The target is a DUF4065 domain-containing protein from Leptospira, possibly one domain of a longer chain.

Target sequence: MELNTQQSYFPYDKQKAIEAVSFFLEQVPEKKLAIITIVKLLYFSEREYLINNGEPLFGEELYSLPFGPVVSKTYDIIKSQEKLEKDVQLRKHFARVENFLILKKEFPISRLSRFELRHLKSIFEKFGHYTVAQLMDYCHDKDLTPEWKDPGNSRIPIYHGDLLRVWKVSNEDIKEIAALGDVYHEIEDFQNLSSVS

The site combines two neighboring surfaces. One is a short stretch from Leu50 to Glu55, where a helix ends in a loop. The other is mostly helical and runs from Trp167 to Val183. It is acidic at Glu172, Asp173 and Glu176, and greasier at Ile177, Ala179, Leu180 and Val183.

The binder is a nanobody, numbered here sequentially along its chain.

Starting binder sequence: QVQLVESGGGLVQAGGSLRLSCAASGRTNSIKRNGWFRQAPGKERESVAAIGTLTGGTHYADSVKGRFTISRDNSKNTVYLQMNSLKPEDTAVYYCAATRSVIPRSAEEYDYWGQGTQVTVSS

Co-folded model of the target and the binder:
């Protein structure tokens, strides 16, 4: 069995990620959050779920940026007015205004479980009241975000294996988590083959 | 629904060996980790050893490292605990357990339990 060396051990689950974005926006009266706040909430949701449960939440690709770590795939979607307007479902539910994302209509929850929603709520309770500056300070603190490496003018991938090691997950457990990732990819491949045939 | 049945317990003199078996039946394909726990009279249940079903990675309590070996026979859905160099302090009821969690943190995260088998190590 070959070790999974991908940046993310799990396939990206766009539907879950978008449901989480809607969930976070619903937590504030104005249904409006800075895009960087959303990206940080998603980052900590992914990190905490992985290091505590060894299971995927979004299957996100993680990067160290100068202003701290981010999820990259969902960030690319919600920061792009073009991508938001191109997708019929995204256009119906979300709008970007400058550096903010606004929830126009509640996005239905279908892929997130009750356990996953409780996790997202706990992340929002911890970080949702932080200003962008406070989030950046948190992300630069070596005790609170030890996985972040200063990339200068660039970005540095945060591999799931390295994240787990920094947070003291054993090598034996890391191997098991990576193997679970292979199972998720096999399931995805089987579903794709079934739909083609 | 998974059912676990332990066997192999008994009385042994210090320095001796025993091999415990745990046969699993039912919907076993969802199990991600098997574990052995033990509980001595008046003490809390403690983890002894665990094995992942995906890679076979093993985990041991410090008190048993080098003396106990957990293994799994996938074809028989059976988990074993080989216990060597037994000491009187190893005396306990040993429980086989199984979980759907990849990295369970405590006994509470184990979904299925056997009834237990007594191991007694005499001096």
């Amino acid at each position: 069995m070959e070790l999974n060396t991908q940046q993310s051990y799990f396939p990206y689950d766009k539907q879950k990620a978008i449901e989480a974005v809607s969930f976070f926006l619903e937590q504030v009266p104005e249904k409006k959050l800075a895009i960087i706040t959303i990206v940080k909430l998603l980052y900590f949701s992914e990190r905490e779920y992985l290091i505590n449960n060894g299971e995927p939440l979004f299957g996100e690709e993680l990067y160290s940026l100068p202003f701290g770590p981010v999820v990259s795939k969902t960030y690319d979607i919600i920061k792009s007015q073009e991508k938001l307007e191109k997708d019929v479902q995204l256009r119906k539910h979300f709008a970007r205004v400058e550096n903010f994302l606004i929830l126009k209509k509640e996005f239905p929850i279908s892929r997130l479980s009750r356990f996953e929603l409780r996790h997202l709520k706990s992340i929002f309770e911890k970080f949702g009241h932080y200003t962008v500056a406070q989030l950046m300070d948190y992300c630069h603190d070596k005790d609170l975000t030890p996985e972040w490496k200063d990339p200068g003018n660039s970005r540095i991938p945060i591999y799931h294996g390295d994240l787990l090691r920094v947070w003291k997950v054993s090598n034996e457990d890391i191997k098991e988590i990576a193997a679970l990732g292979d199972v998720y990819h096999e399931i995805e491949d089987f579903q794709n083959l079934s739909s083609v045939s | 629904q998974v059912q676990l049945v332990e066997s192999g317990g008994g009385l042994v003199q210090a320095g001796g060996s025993l091999r415990l078996s745990c046969a699993a039946s039912g919907r076993t394909n969802s199990i991600k980790r098997n574990g052995w726990f033990r509980q001595a009279p008046g003490k809390e249940r403690e983890s002894v050893a665990a094995i992942g079903t995906l890679t076979g990675g093993t985990h041991y309590a410090d008190s048993v490292k080098g003396r106990f070996t957990i293994s799994r026979d996938n074809s028989k859905n059976t988990v074993y605990l080989q216990m060597n160099s037994l000491k009187p302090e190893d005396t306990a009821v040993y429980y086989c357990a199984a979980t759907r969690s990849v990295i369970p943190r405590s006994a509470e995260e184990y979904d299925y339990w056997g009834q237990g088998t007594q191991v007694t190590v005499s001096s």

In the starting model, binder Arg33 in CDR1 forms a salt bridge with target Asp173, and Lys32 beside it lies against Leu180. In CDR2, Thr53, Leu54 and Thr55 all hydrogen-bond to Glu176 through their backbones, while Leu54 also covers Ala179 and Leu180. In CDR3, Val102 and Ile103 supply nonpolar contacts, and the Arg105 side chain hydrogen-bonds to the backbone of Asn52. Structures and binding effects alike are computed here, not measured, so every outcome below is a prediction.

The first candidate carries one CDR2 substitution, glycine 52 to leucine. It is computed to be strongly unfavorable, and the starting design remains the current lead. Gly52 only grazes target Glu176, and with leucine the model finds no reliable placement for the binder. A plausible reason is that a nonpolar side chain has little to offer an acidic neighbor.

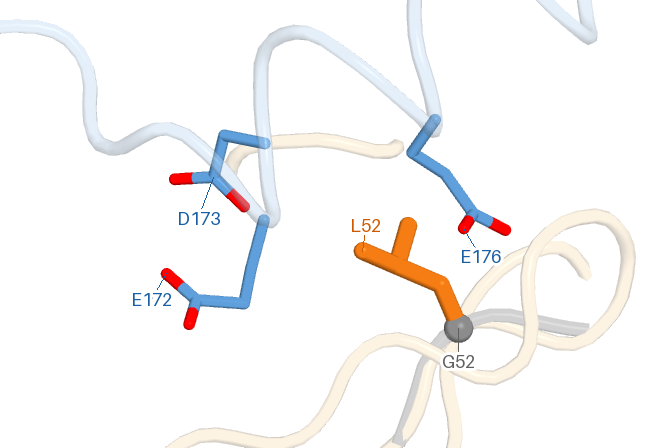
Glycine 52 to leucine, laid onto the earlier design's pose, near target Glu172, Asp173 and Glu176, with the old side chain gray, the new one orange and the target's residues blue. Here and below, any dashes link polar atoms that lie close in one sampled model; a bond that most other predictions lack is treated as absent in the text.

The next candidate combines lysine 32 to tyrosine and arginine 33 to asparagine in CDR1 with glycine 52 to arginine in CDR2. By the score it is far inferior, and the lead stands. The modelled binding pose is lost, including Arg33's salt bridge to Asp173. Asparagine carries no charge to replace it, which may contribute, but the three changes cannot be separated here.

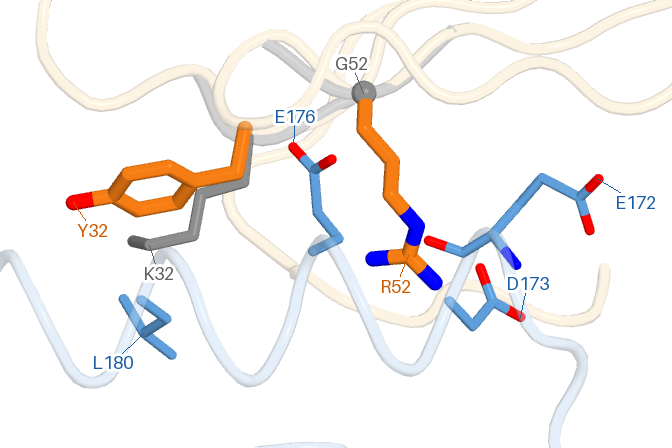
Lysine 32 to tyrosine and glycine 52 to arginine, laid onto the earlier design's pose, near target Glu172, Asp173, Glu176 and Leu180.

Another triple follows: arginine 33 to proline in CDR1, with leucine 54 to tyrosine and glycine 57 to alanine in CDR2. This too is computed to be highly unfavorable and is set aside. The lead's Arg33 salt bridge and Leu54 contacts with Glu176, Ala179 and Leu180 have no dependable counterpart in the new model. Proline cannot form a salt bridge, a likely part of the problem, though the shares remain unknown.

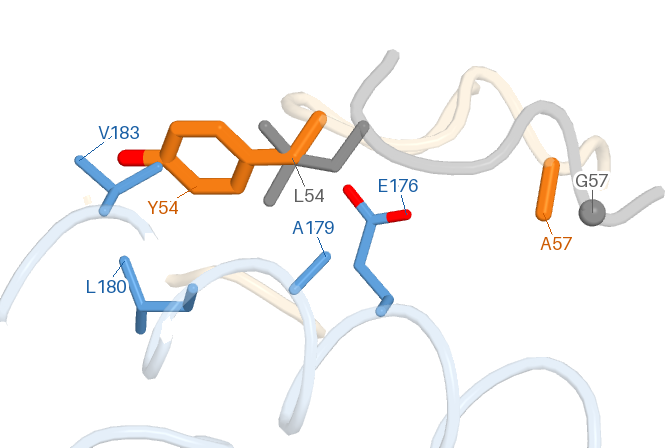
Leucine 54 to tyrosine and glycine 57 to alanine, near target Glu176, Ala179, Leu180 and Val183.

Now a single CDR1 substitution, lysine 32 to arginine. The candidate is superior by the score and becomes the current lead. Both side chains are positively charged, and both rest against target Leu180, so the listed contacts do not explain the gain.

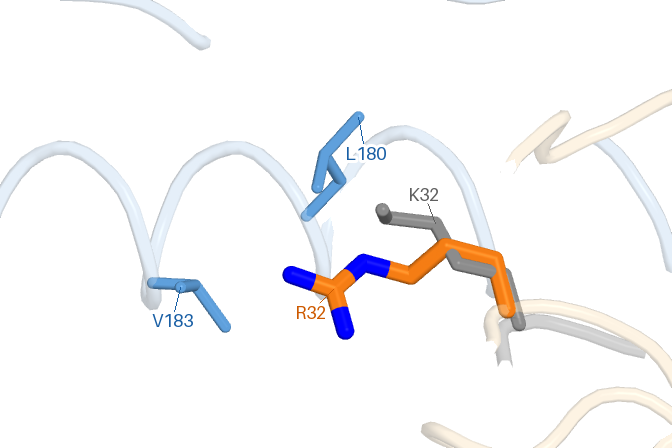
Lysine 32 to arginine, near target Leu180 and Val183.

With Arg32 carried forward, three adjacent CDR2 residues change together: threonine 53 to alanine, leucine 54 to tryptophan and threonine 55 to isoleucine. The result is computed to be far less favorable, so the lead is kept. Thr55 had touched Lys175 and hydrogen-bonded to Glu176 through both backbone and side chain, and Leu54 had covered the greasy patch. No trustworthy pose preserves these. Isoleucine's side chain cannot hydrogen-bond, which may matter, but the trial does not isolate it.

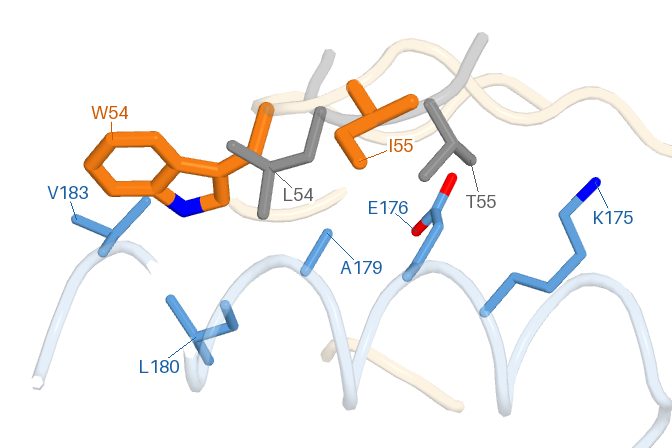
Leucine 54 to tryptophan and threonine 55 to isoleucine, near target Lys175, Glu176, Ala179, Leu180 and Val183.

Glycine 52 to tyrosine returns to the middle of CDR2. By the score, this candidate is much inferior and does not advance. Yet Tyr52 contacts Glu172, Asp173 and Glu176, and hydrogen-bonds to Asp173. Elsewhere, His59 gives up its own hydrogen bond to Asp173, Thr55 loses side contact with Glu176, and Val102 moves off Leu180 toward Gly54. These exchanges do not account for so large a drop.

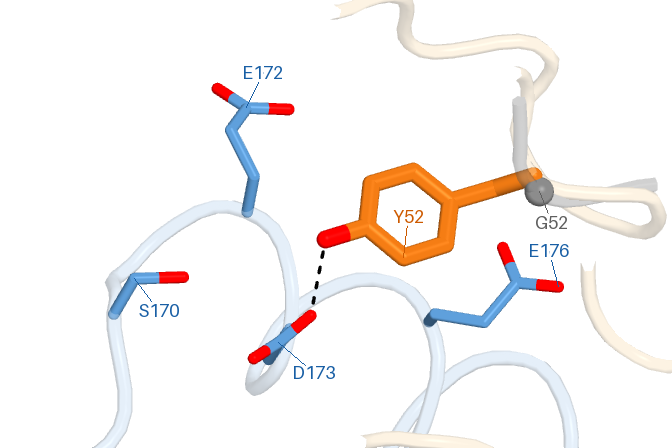
Glycine 52 to tyrosine, near target Ser170, Glu172, Asp173 and Glu176.

Arginine 33 to proline is next, this time alone. It is computed to be severely unfavorable, and the lead is unchanged. The salt bridge with Asp173 goes, and the modelled pose becomes unreliable. Losing the positive charge is the likeliest reason, and this one substitution is enough to spoil the prediction.

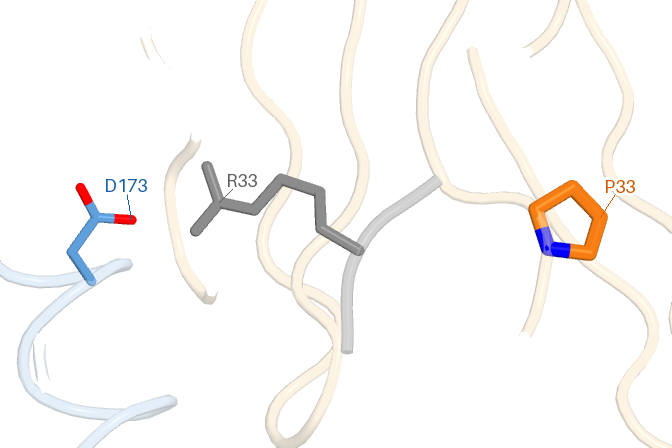
Arginine 33 to proline, laid onto the earlier design's pose, near target Asp173.

The same CDR1 position then goes from arginine 33 to tyrosine. Again the candidate is far inferior by the score, and the lead holds. Tyrosine is large and can hydrogen-bond, but it is normally uncharged, so it cannot renew the salt bridge with Asp173. That probably counts against it; no convincing pose emerges.

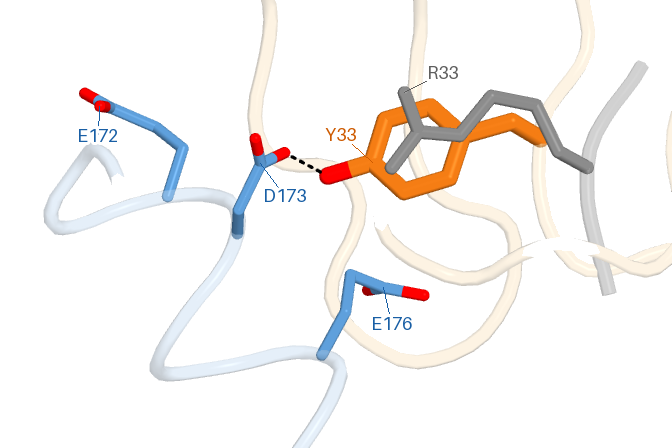
Arginine 33 to tyrosine, near target Glu172, Asp173 and Glu176.

A smaller polar residue is tried in CDR2, glycine 52 to threonine. This candidate is computed to be about as favorable as the lead, which is retained. Thr52 gains a hydrogen bond to Glu176 and rests against it. Meanwhile Thr55 loses side contact with Glu176, and Val102 trades Glu176 and Ile177 for Glu55. The gains and losses may simply offset one another.

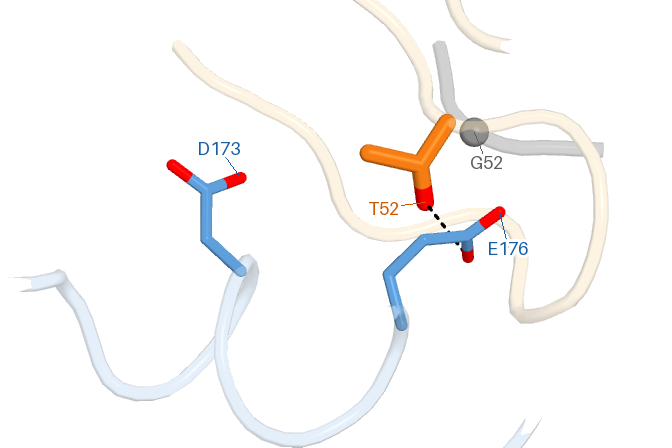
Glycine 52 to threonine, near target Asp173 and Glu176.

In CDR3, isoleucine 103 becomes asparagine. The candidate is inferior by the score, and the lead remains in place. Ile103 had nestled against Asn52, Asn53, Gly54 and Asp173. Asn103 keeps contact with Asp173, and its side chain hydrogen-bonds to the backbones of Ile51 and Gly54. Those polar gains seemingly do not repay the lost nonpolar surface.

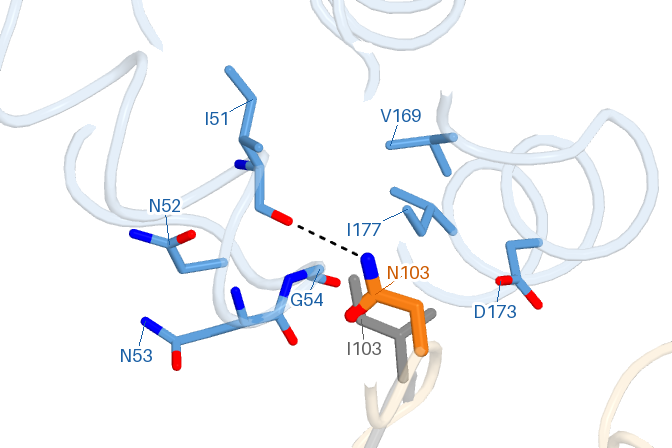
Isoleucine 103 to asparagine, near target Ile51, Asn52, Asn53, Gly54, Val169, Asp173 and Ile177.

Glycine 52 to arginine now appears by itself on the Arg32 background. It is computed to be favorable and becomes the current lead. Arg52 forms a salt bridge with Asp173 and lies along Glu172 and Glu176. His59 loses its hydrogen bond to Asp173, Arg32 leaves Leu180, and Val102 shifts from Glu176 to Gly54 and Glu55. A positive charge among three acids plausibly outweighs those losses.

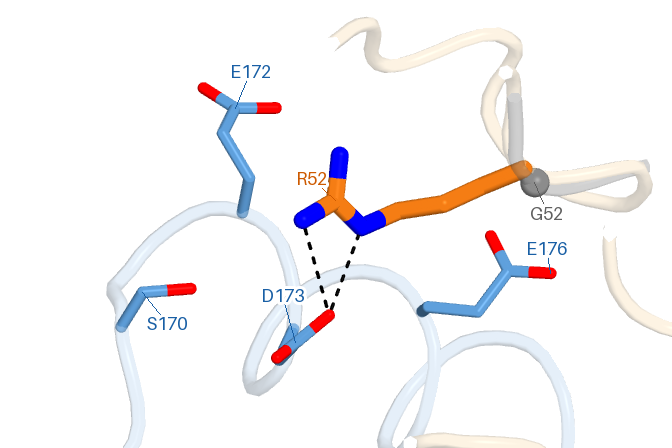
Glycine 52 to arginine, near target Ser170, Glu172, Asp173 and Glu176.

With Arg52 in place, CDR1 changes from arginine 32 to methionine. By the score the candidate is far inferior, and it is not adopted. Both side chains make only glancing contact with Glu176 and Leu180, so the contacts barely differ. Methionine does remove a positive charge from an acidic neighborhood, which may be the reason.

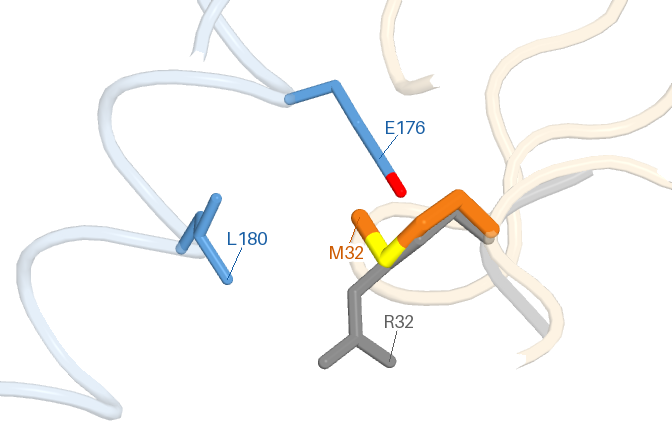
Arginine 32 to methionine, near target Glu176 and Leu180.

Three loops change at once in the following candidate: serine 30 to arginine in CDR1, leucine 54 to phenylalanine in CDR2 and serine 101 to asparagine in CDR3. Together they are computed to be favorable, and all three are carried into the new current lead. Phe54 keeps Leu54's contacts and adds Val183. Asn101, where serine had no steady contact, hydrogen-bonds to the backbone of Asn52 and touches Asn53. Arg32 gains a salt bridge with Glu55, Val102 a backbone-to-backbone hydrogen bond with Asn53, and Ile103 a contact with Ile177. Arg30 has no steady contact. Phenylalanine's larger nonpolar surface may help, but the credit cannot be divided.

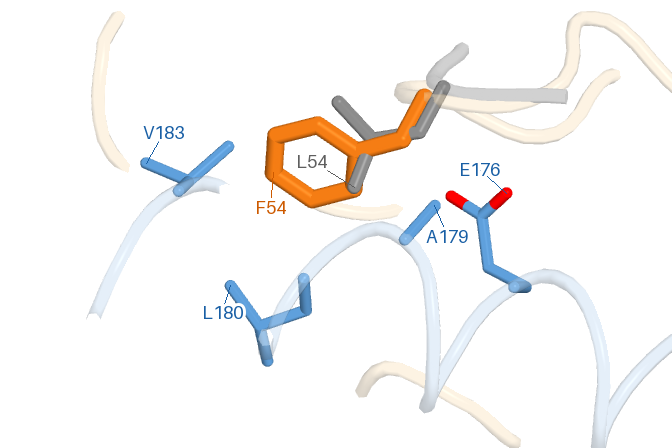
Leucine 54 to phenylalanine, near target Glu176, Ala179, Leu180 and Val183.

Next, arginine 32 to tyrosine, arginine 52 to histidine and phenylalanine 54 to histidine are made together. The candidate is much inferior by the score, leaving the lead untouched. The salt bridges to Glu55 and Asp173 and the nonpolar cover from Phe54 all lack a credible replacement. Reduced positive charge probably contributes, though no single change can be blamed.

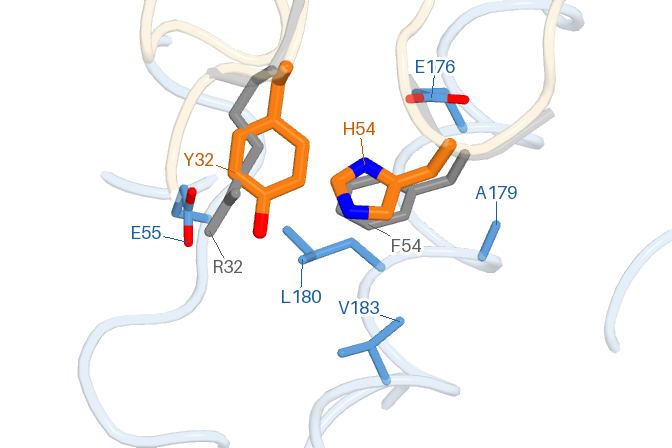
Arginine 32 to tyrosine and phenylalanine 54 to histidine, laid onto the earlier design's pose, near target Glu55, Glu176, Ala179, Leu180 and Val183.

A modest CDR3 enlargement follows, valine 102 to isoleucine. It is computed to be unfavorable, and valine stays. Ile102 reaches Glu176, Ile177 and Leu180, but it loses contact with Glu55 and the backbone-to-backbone hydrogen bond with Asn53. Asn101 also loses its contact with Asn53. The added nonpolar contact apparently does not compensate.

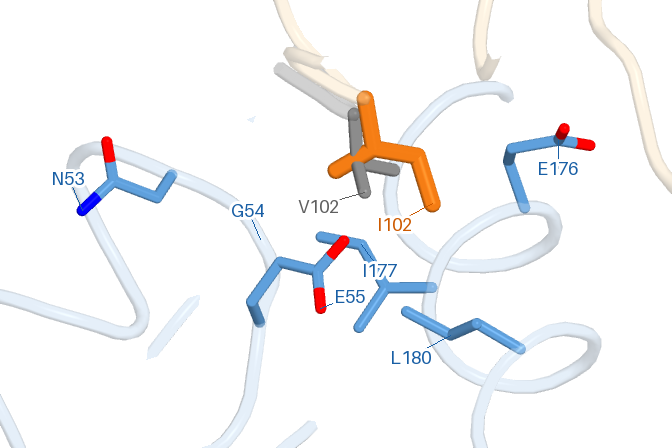
Valine 102 to isoleucine, near target Asn53, Gly54, Glu55, Glu176, Ile177 and Leu180.

Arginine 52 to histidine is then tested on its own in CDR2. The candidate is far inferior by the score, so Arg52 is kept. His52 touches only Glu176, without the salt bridge to Asp173 or the contact with Glu172. Arg32 picks up a hydrogen bond to target Tyr184, while Val102 loses Glu55. Histidine is smaller and usually mostly neutral, a likely reason it falls short here.

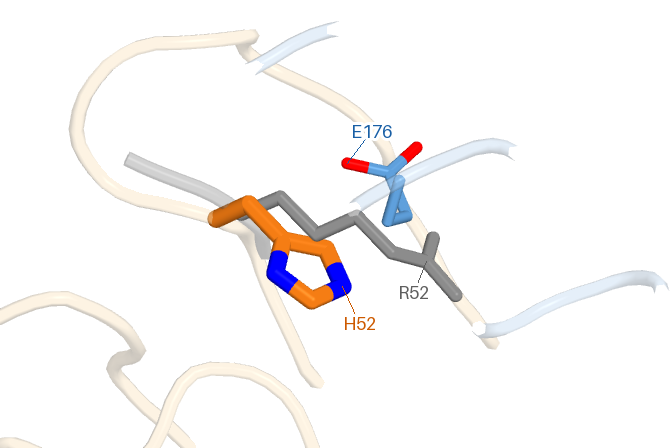
Arginine 52 to histidine, with the old binder laid onto the new pose, near target Glu176.

Threonine 53 to isoleucine, also in CDR2, is the next substitution. It is computed to be neither clearly better nor worse, and the lead is retained. The hydrogen bond to Glu176 comes from the backbone at position 53 and persists with either residue, which probably explains the tolerance.

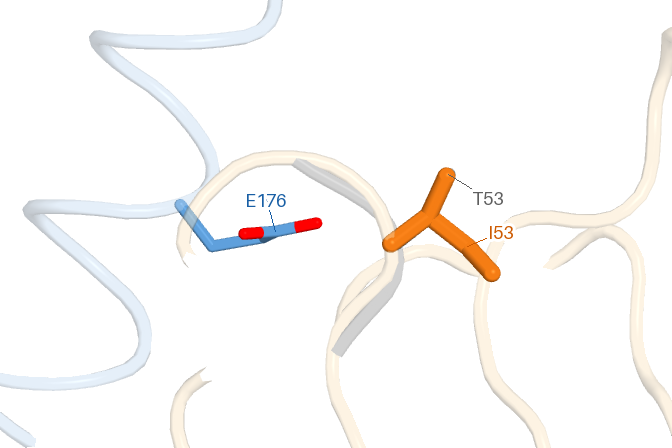
Threonine 53 to isoleucine, near target Glu176.

The overall best is therefore the candidate that brought in Arg30, Phe54 and Asn101 on top of Arg32 and Arg52. It is computed to be far superior to the starting design, with a confidently modelled interface.

Final binder sequence: QVQLVESGGGLVQAGGSLRLSCAASGRTNRIRRNGWFRQAPGKERESVAAIRTFTGGTHYADSVKGRFTISRDNSKNTVYLQMNSLKPEDTAVYYCAATRNVIPRSAEEYDYWGQGTQVTVSS

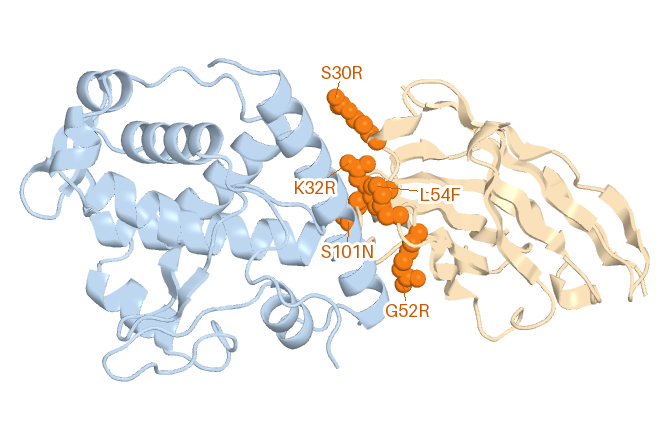
The whole final complex, with the target pale blue, the binder pale orange and the side chains that differ from the start shown as orange spheres.

For this target, the predictions favor positive charge facing the acidic surface. Position 33 needs arginine for Asp173: proline and tyrosine each fail alone. Position 52 also favors arginine, which reaches Glu172, Asp173 and Glu176; threonine merely matches glycine, while leucine, tyrosine and histidine fare far worse. Position 32 favors arginine over lysine, and methionine is best avoided.

Position 54 sits over the greasy patch of Ala179, Leu180 and Val183, where phenylalanine looks suitable. Its benefit is not isolated, and neither is the harm from tyrosine, tryptophan or histidine. In CDR3, the predictions favor keeping valine at 102 and isoleucine at 103, against the Asn52 to Glu55 stretch. Asparagine at 101 makes sensible polar contacts there, but its share of the gain is unknown, as is that of arginine at 30.

Backbone hydrogen bonds from positions 53 to 55 hold Glu176. Position 53 tolerates isoleucine, whereas threonine 55 also uses its side chain and is prudent to keep, although its replacement was tried only alongside other changes. Above all, avoid giving up the arginines at 33 and 52, and do not assume that more contacts mean stronger predicted binding: tyrosine at 52 and isoleucine at 102 both gain contacts and still score worse.